A phenylalanine near the end of the target chain stood out as an aromatic landmark in a site rich in acidic side chains. The target was a DUF2004 domain-containing protein from Enterobacteriaceae, and the binder was a helical minibinder of 68 residues. All structures and binding effects described here were computed, not measured.

Target sequence: MSLKLDFYEGDEGVSVDLVLSAFGPSLIQCINREFDSVDEKMKKDIDFIIKNQKYFFEKVVTETQIYSKRIYGAEANDLILLKVYLSPDEDNEFGFMFSTDLDQEHGVGIKFKGLEVKKIISSETAFL

Starting binder: SREALKELLRALRFIFSLINLKLSLLEAAKARGGGKSSPKNAREYARLMAEREEYRRAIRATKRALAQ

A model of the two together, with the target as the first chain:
């Protein structure tokens, strides 16, 4: 069953709001930065994220615990997904942006290429 | 030149995204605090909102120039 997706022109680029149930019940803005209209790459990237959201959630939990222990000396048990960024120039590359009480000023960002973690640092990593 | 305008647009969009990131983190902090912001955070939010409007106008102007 294909999802009916309502794309719109957002402040940072063409966007769609999704419930990614693996991450929670909230609507999450998914942004294809610097583009004003949807294309087939965006549709494929969105479908890939939806289909693999449980894997992404589990990977996020694992990798952020490692990062948080190293950087803050504590486990991040309060991650909230804020946004998803699709890379405009790279197929199958996505950034997830989180808030945490451990670092409210910078948050945590995770960049994936396919199913592989490419980078974990502060939240701007999601769209770099 | 057209290339200069494209580079300017890219730079403006990058800063615009950084402003939106800071606003998102402040909104999340407010939600974690039960819907209340400190006076300092409220002032920073207002400042960032104003800055965002300035960059939005600059982005629109740059896009119009590129469309000519």
């Amino acid at each position: 069953m294909s999802l009916k997706l309502d794309f719109y022109e957002g402040d940072e680029g063409v966007s769609v709001d999704l419930v990614l149930s693996a991450f929670g019940p909230s609507l999450i803005q998914c942004i294809n930065r610097e583009f004003d209209s949807v294309d087939e790459k965006m549709k494929k990237d969105i479908d890939f994220i939806i289909k693999n959201q449980k894997y992404f959630f589990e990977k996020v939990v694992t990798e952020t615990q490692i990062y948080s222990k190293r950087i803050y000396g504590a486990e991040a048990n309060d991650l909230i997904l804020l946004k998803v960024y699709l890379s405009p120039d790279e197929d199958n590359e996505f950034g997830f942006m989180f808030s945490t009480d451990l670092d409210q000023e910078h948050g945590v960002g995770i960049k994936f290429k396919g199913l592989e973690v490419k980078k974990i640092i502060s939240s701007e990593t999601a769209f770099l | 030149s057209r290339e200069a305008l494209k580079e300017l647009l890219r730079a403006l969009r990058f800063i615009f995204s950084l402003i939106n990131l800071k606003l998102s983190l402040l909104e999340a902090a407010k939600a974690r605090g039960g819907g209340k912001s400190s006076p300092k955070n409220a002032r920073e939010y207002a400042r960032l909102m104003a800055e965002r409007e300035e960059y939005r106008r600059a982005i629109r102007a740059t896009k119009r120039a590129l469309a000519q």

The binder's first helix ran past that phenylalanine, target F127, and its second helix reached target D11 and D36. Each design was made from, and compared with, the reference, meaning the best design so far.

## Design 1: L25V

Relative to the starting reference, L25V made the predicted interaction neither stronger nor weaker. In the first helix, leucine had rested against target S99 and H106, whereas valine met L82, E105 and H106. The smaller side chain apparently exchanged one patch of packing for a comparable one, and leucine was retained.

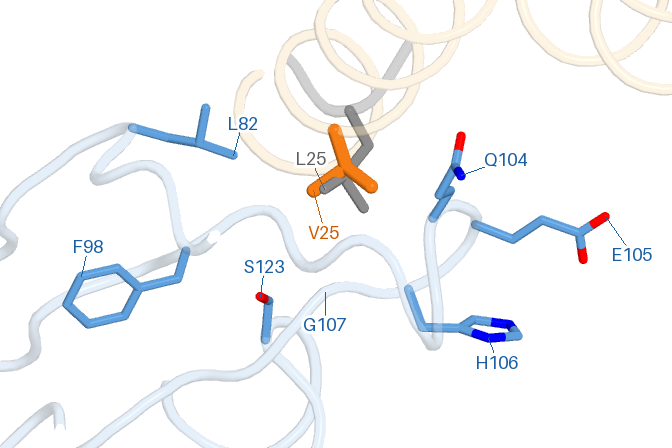
L25V beside target L82, E105 and H106, with the old side chain gray, the new one orange and target residues blue. Throughout, dashed lines are the polar contacts of just the one model drawn; the text goes by what most predictions agree on, which may be fewer bonds.

## Design 2: R13H and L21H

With R13H and L21H, binding was expected to decrease. Binder position 13 still touched target E34, and H21 kept leucine's neighbors, target M97, S123, E124 and F127, while hydrogen bonding to S123. Burying a polar ring may have cost more than the bond repaid, although neither substitution was tested alone.

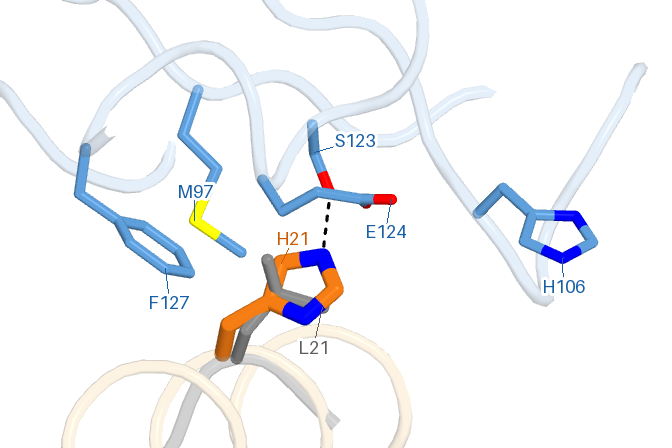
L21H among target M97, S123, E124 and F127.

## Design 3: A29L

The A29L variant was predicted to bind about as strongly as the reference. Alanine, late in the first helix, had only grazed target Q104, and leucine packed against it. Contact with a flexible polar side chain probably offered little reward, and the substitution was set aside.

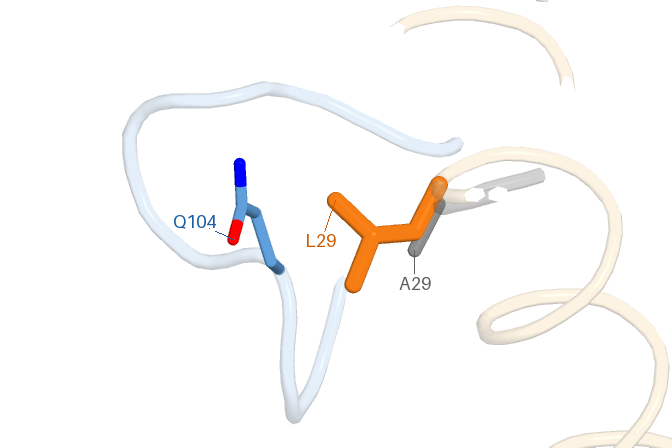
A29L next to target Q104.

## Design 4: F14Y and L25Q

With F14Y and L25Q in place, modelled binding was weaker. Tyrosine preserved the contacts with target F127 and L128. Glutamine left target H106 but formed hydrogen bonds to S123 and the F98 backbone. Both substitutions added polar groups, and stripping water from either could have outweighed the new bonds.

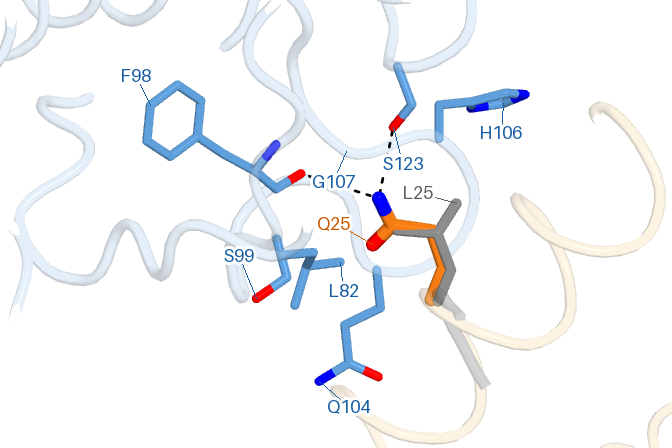
L25Q near target F98, S99, H106 and S123.

## Design 5: L18G

The computed effect of L18G on binding was neutral. Leucine had leaned on target F127, which glycine scarcely reached. That packing may have been worth little, or a new salt bridge from binder R60 to target D11 may have compensated. The reference was unchanged.

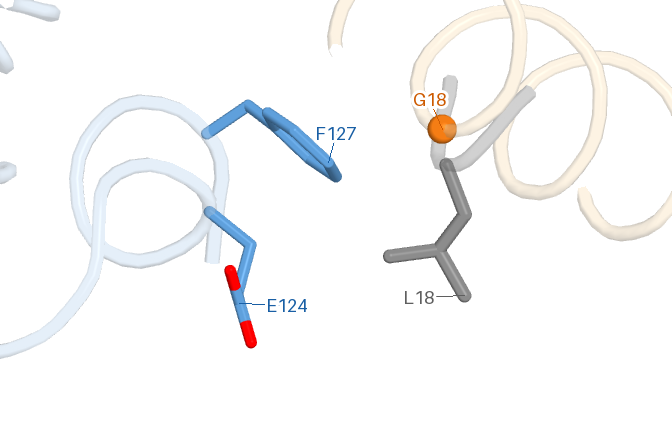
L18G beside target E124 and F127.

## Design 6: S17H and K63N

In the presence of S17H and K63N, predicted binding appeared unaffected. Histidine kept serine's hydrogen bond to target E12, added one to E34 and packed against R33. On the second helix, asparagine gave up lysine's salt bridge to target D36. The effects may have been small or offsetting, and the pair was not adopted.

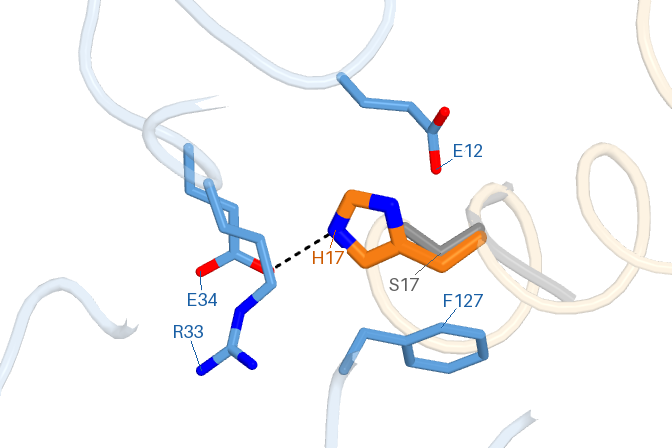
S17H among target E12, R33, E34 and F127.

## Design 7: F14L and R32E

Relative to the reference, F14L and R32E left the modelled interaction about level. Leucine still contacted target F127 and L128. Binder R32 had formed salt bridges with target D78 and D101 and hydrogen bonds to D78 and S99; glutamate lost these and placed a like charge beside D101. The contacts did not explain this tolerance, and the reference stood.

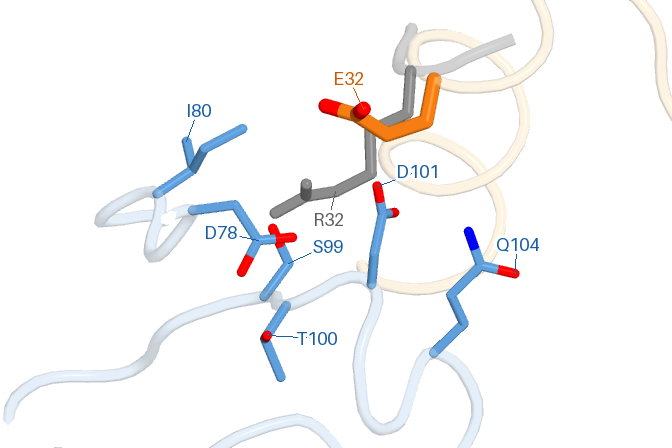
R32E near target D78, S99 and D101.

## Design 8: S24F and L25T

Once S24F and L25T were introduced, binding was expected to fall sharply. Serine had sat just within reach of target L82, K83 and M97, and leucine against S99 and H106. The variant could not be placed reliably on the target, so crowding by phenylalanine or lost packing at threonine remained conjecture.

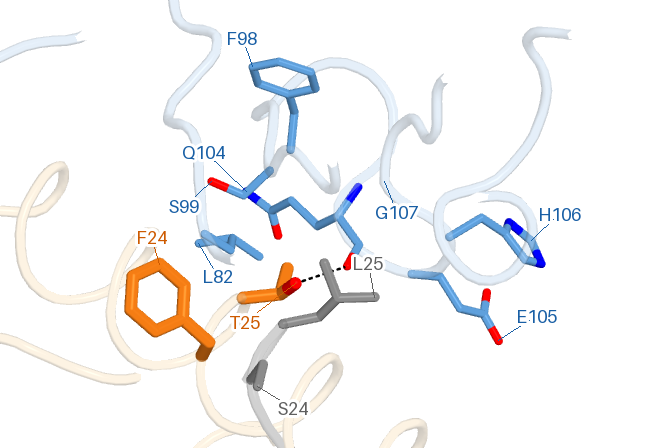
S24F and L25T with target L82, S99 and H106.

## Design 9: F14L and L18F

The variant carrying F14L and L18F was predicted to bind more strongly than the reference. Binder L14 kept contact with target F127 but released L128, while F18 spread from F127 to E124 and L128. The aromatic ring had in effect moved one helical turn, where it plausibly covered this patch better. Both substitutions entered the new reference.

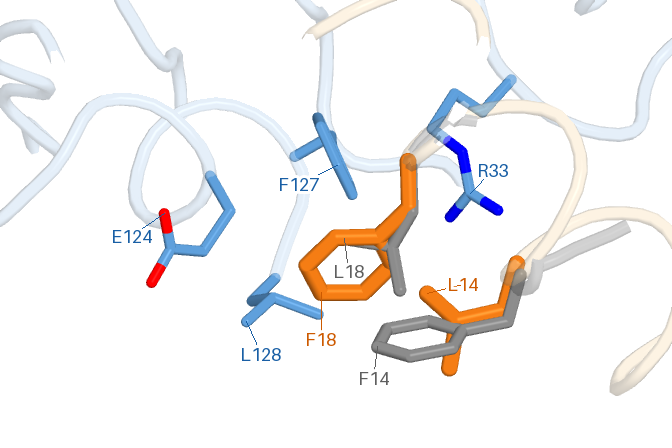
F14L and L18F around target E124, F127 and L128.

## Design 10: A29S

With A29S in place, computed binding was about the same as for the reference. Serine hydrogen bonded to target Q104, which alanine had hardly met. An exposed bond competes with water and probably added as little as leucine's packing had, so alanine stayed.

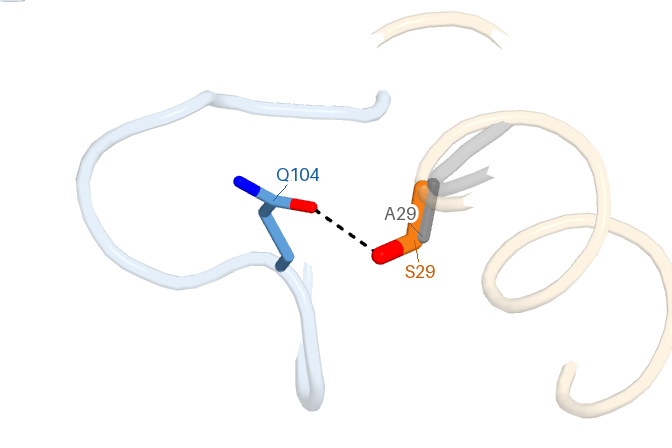
A29S next to target Q104.

## Design 11: L21F

The predicted effect of L21F on binding was detrimental. Phenylalanine retained target M97, S123, E124 and F127 and also reached H106, but binder S17 lost a hydrogen bond to target R33. The rigid ring may have fitted this pocket less comfortably than leucine, despite touching more of it.

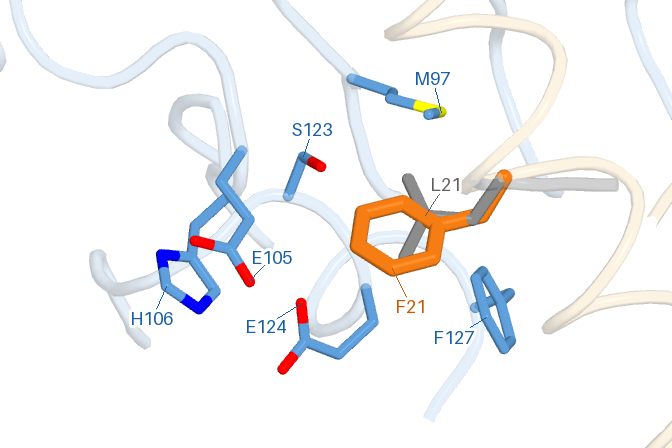
L21F among target M97, H106, S123 and F127.

## Design 12: S17H and L21M

In the presence of S17H and L21M, modelled binding appeared enhanced. Serine had hydrogen bonded to target E12 and R33; histidine bonded to E12 and E34, a sensible match for their carboxylates. Methionine met the same target residues as leucine, and its flexibility perhaps allowed a closer fit. The pair was carried into the reference, with the separate contributions unresolved.

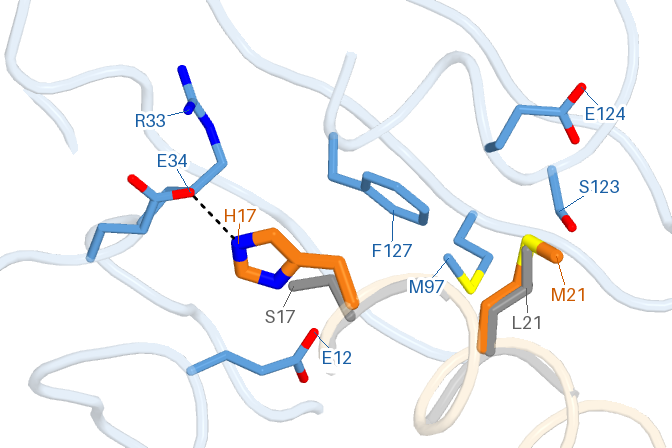
S17H and L21M with target E12, E34, M97 and F127.

## Design 13: N20L

Relative to the reference, N20L made the predicted interaction stronger. Both side chains lay against target E12 from the middle of the first helix, and binder S24 lost a hydrogen bond to target K83, so the contacts alone gave no explanation. Leucine favors helices more than asparagine does and may have suited the glutamate's hydrocarbon stem. This design became the reference.

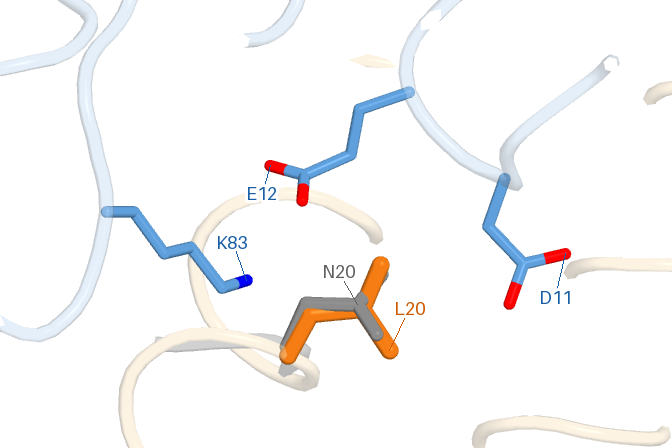
N20L near target D11, E12 and K83.

## Design 14: F16L

With F16L, binding was expected to stay level with the reference. Leucine packed against target D11 as phenylalanine had, suggesting that this contact did not require an aromatic ring. The substitution was not carried forward.

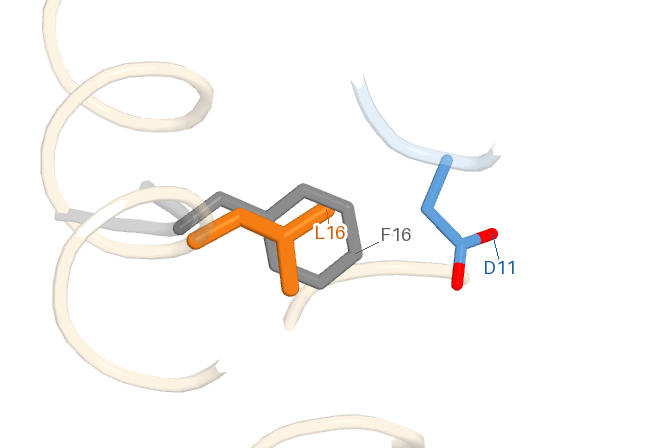
F16L beside target D11.

## Design 15: H17W and M21R

The H17W and M21R variant was computed to bind less strongly than the reference. Tryptophan covered target E12, R33, E34 and F127 but lacked histidine's hydrogen bonds. Arginine gained a salt bridge to target E124 and hydrogen bonds to S123 and the H106 backbone. The lost bonds, a charge buried beside target M97 and F127, or both could have been responsible.

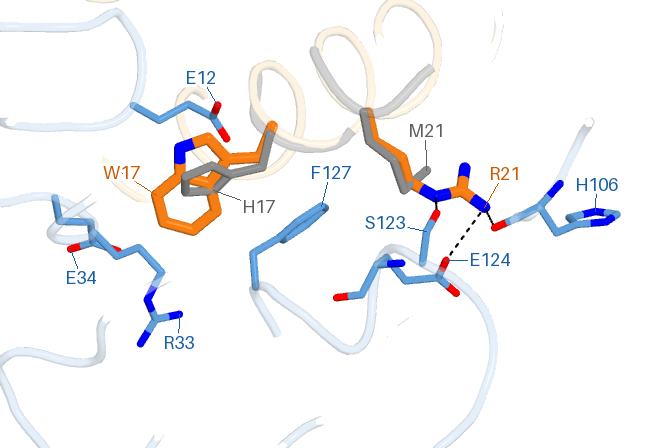
H17W and M21R with target E12, E34, E124 and F127.

## Design 16: K63D

With K63D in place, predicted binding was essentially unchanged. Aspartate abandoned the salt bridge to target D36 and found no lasting partner. As with asparagine earlier, no penalty emerged, which suggested that this second-helix contact was dispensable. Lysine remained in the reference.

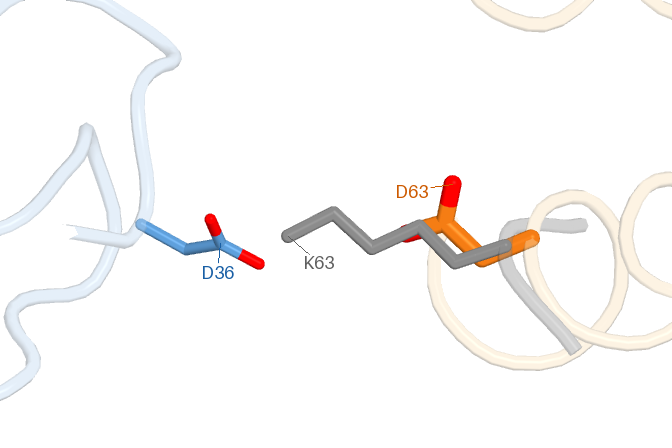
K63D near target D36.

## Design 17: L20F and L25F

The modelled effect of L20F and L25F on binding was strongly detrimental. Binder position 20 switched from target E12 to K83, and F25 extended its contacts to target L82, E105, G107 and S123. Meanwhile binder F16 left target D11, and H17 lost its hydrogen bond to target E12. One or both rings may have been too bulky for the helix to seat properly.

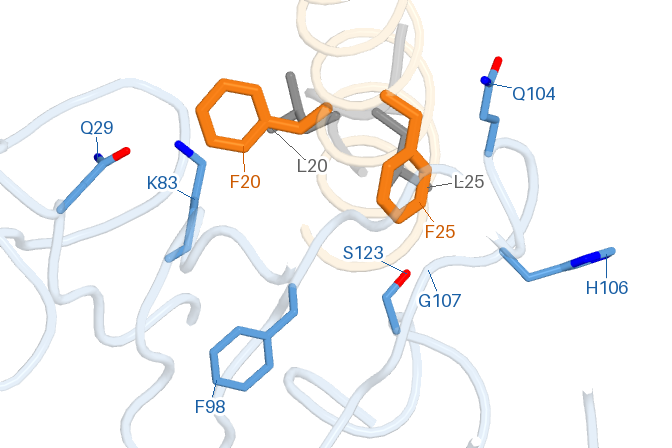
L20F and L25F with target K83, H106, G107 and S123.

## Design 18: L25V and R32K

In the presence of L25V and R32K, predicted binding appeared greatly diminished. Valine only brushed target L82 and S99, and lysine held none of arginine's contacts around D78 and D101. The binder shifted, and its H17 lost the bonds to target E12 and E34. Because L25V and a different replacement of R32 had each been tolerated earlier, shortening both side chains together may have loosened this end of the helix, though the reference had also changed.

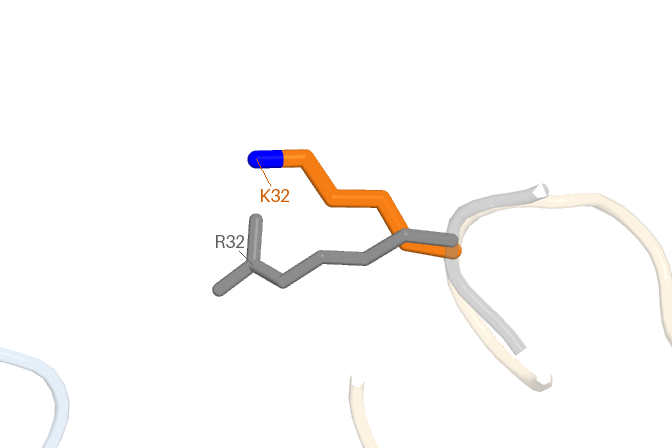
R32K, with the old binder laid onto the new pose.

## The resulting binder

Design 13 was the best overall, carrying F14L, S17H, L18F, N20L and L21M. It was predicted to bind far better than the starting binder, and its interface was modelled with confidence.

Final binder: SREALKELLRALRLIFHFILMKLSLLEAAKARGGGKSSPKNAREYARLMAEREEYRRAIRATKRALAQ

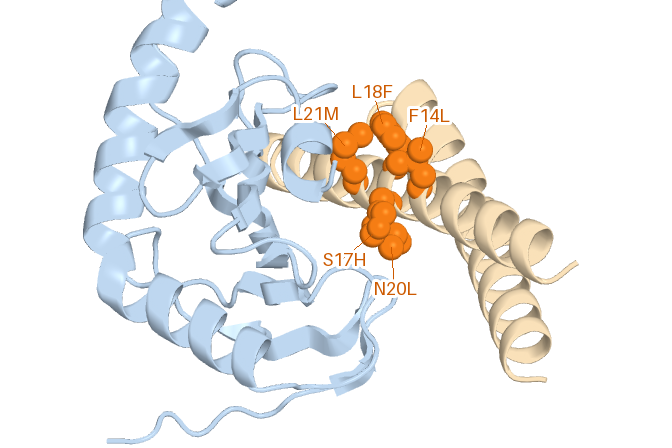
The final complex, with the target pale blue, the binder pale orange and side chains that differ from the start as orange spheres.

The predictions favored an interface carried by the binder's first helix. Around target F127, they preferred phenylalanine at binder position 18 paired with leucine at 14, and flexible methionine at 21 paired with a histidine at 17 that bonded to target E12 and E34. Leucine suited position 20, the only gain traced to a single substitution. Farther along, a medium aliphatic residue at 25 and arginine at 32 served well together, although arginine was not always required. Positions 16, 29 and 63 were indifferent to the changes tried.

The predictions disfavored phenylalanine at 21. On the less certain evidence of paired substitutions, they also argued against histidine or arginine at 21, tryptophan at 17, polar residues at 25, large rings at 20, 24 or 25, and shortening 25 and 32 together.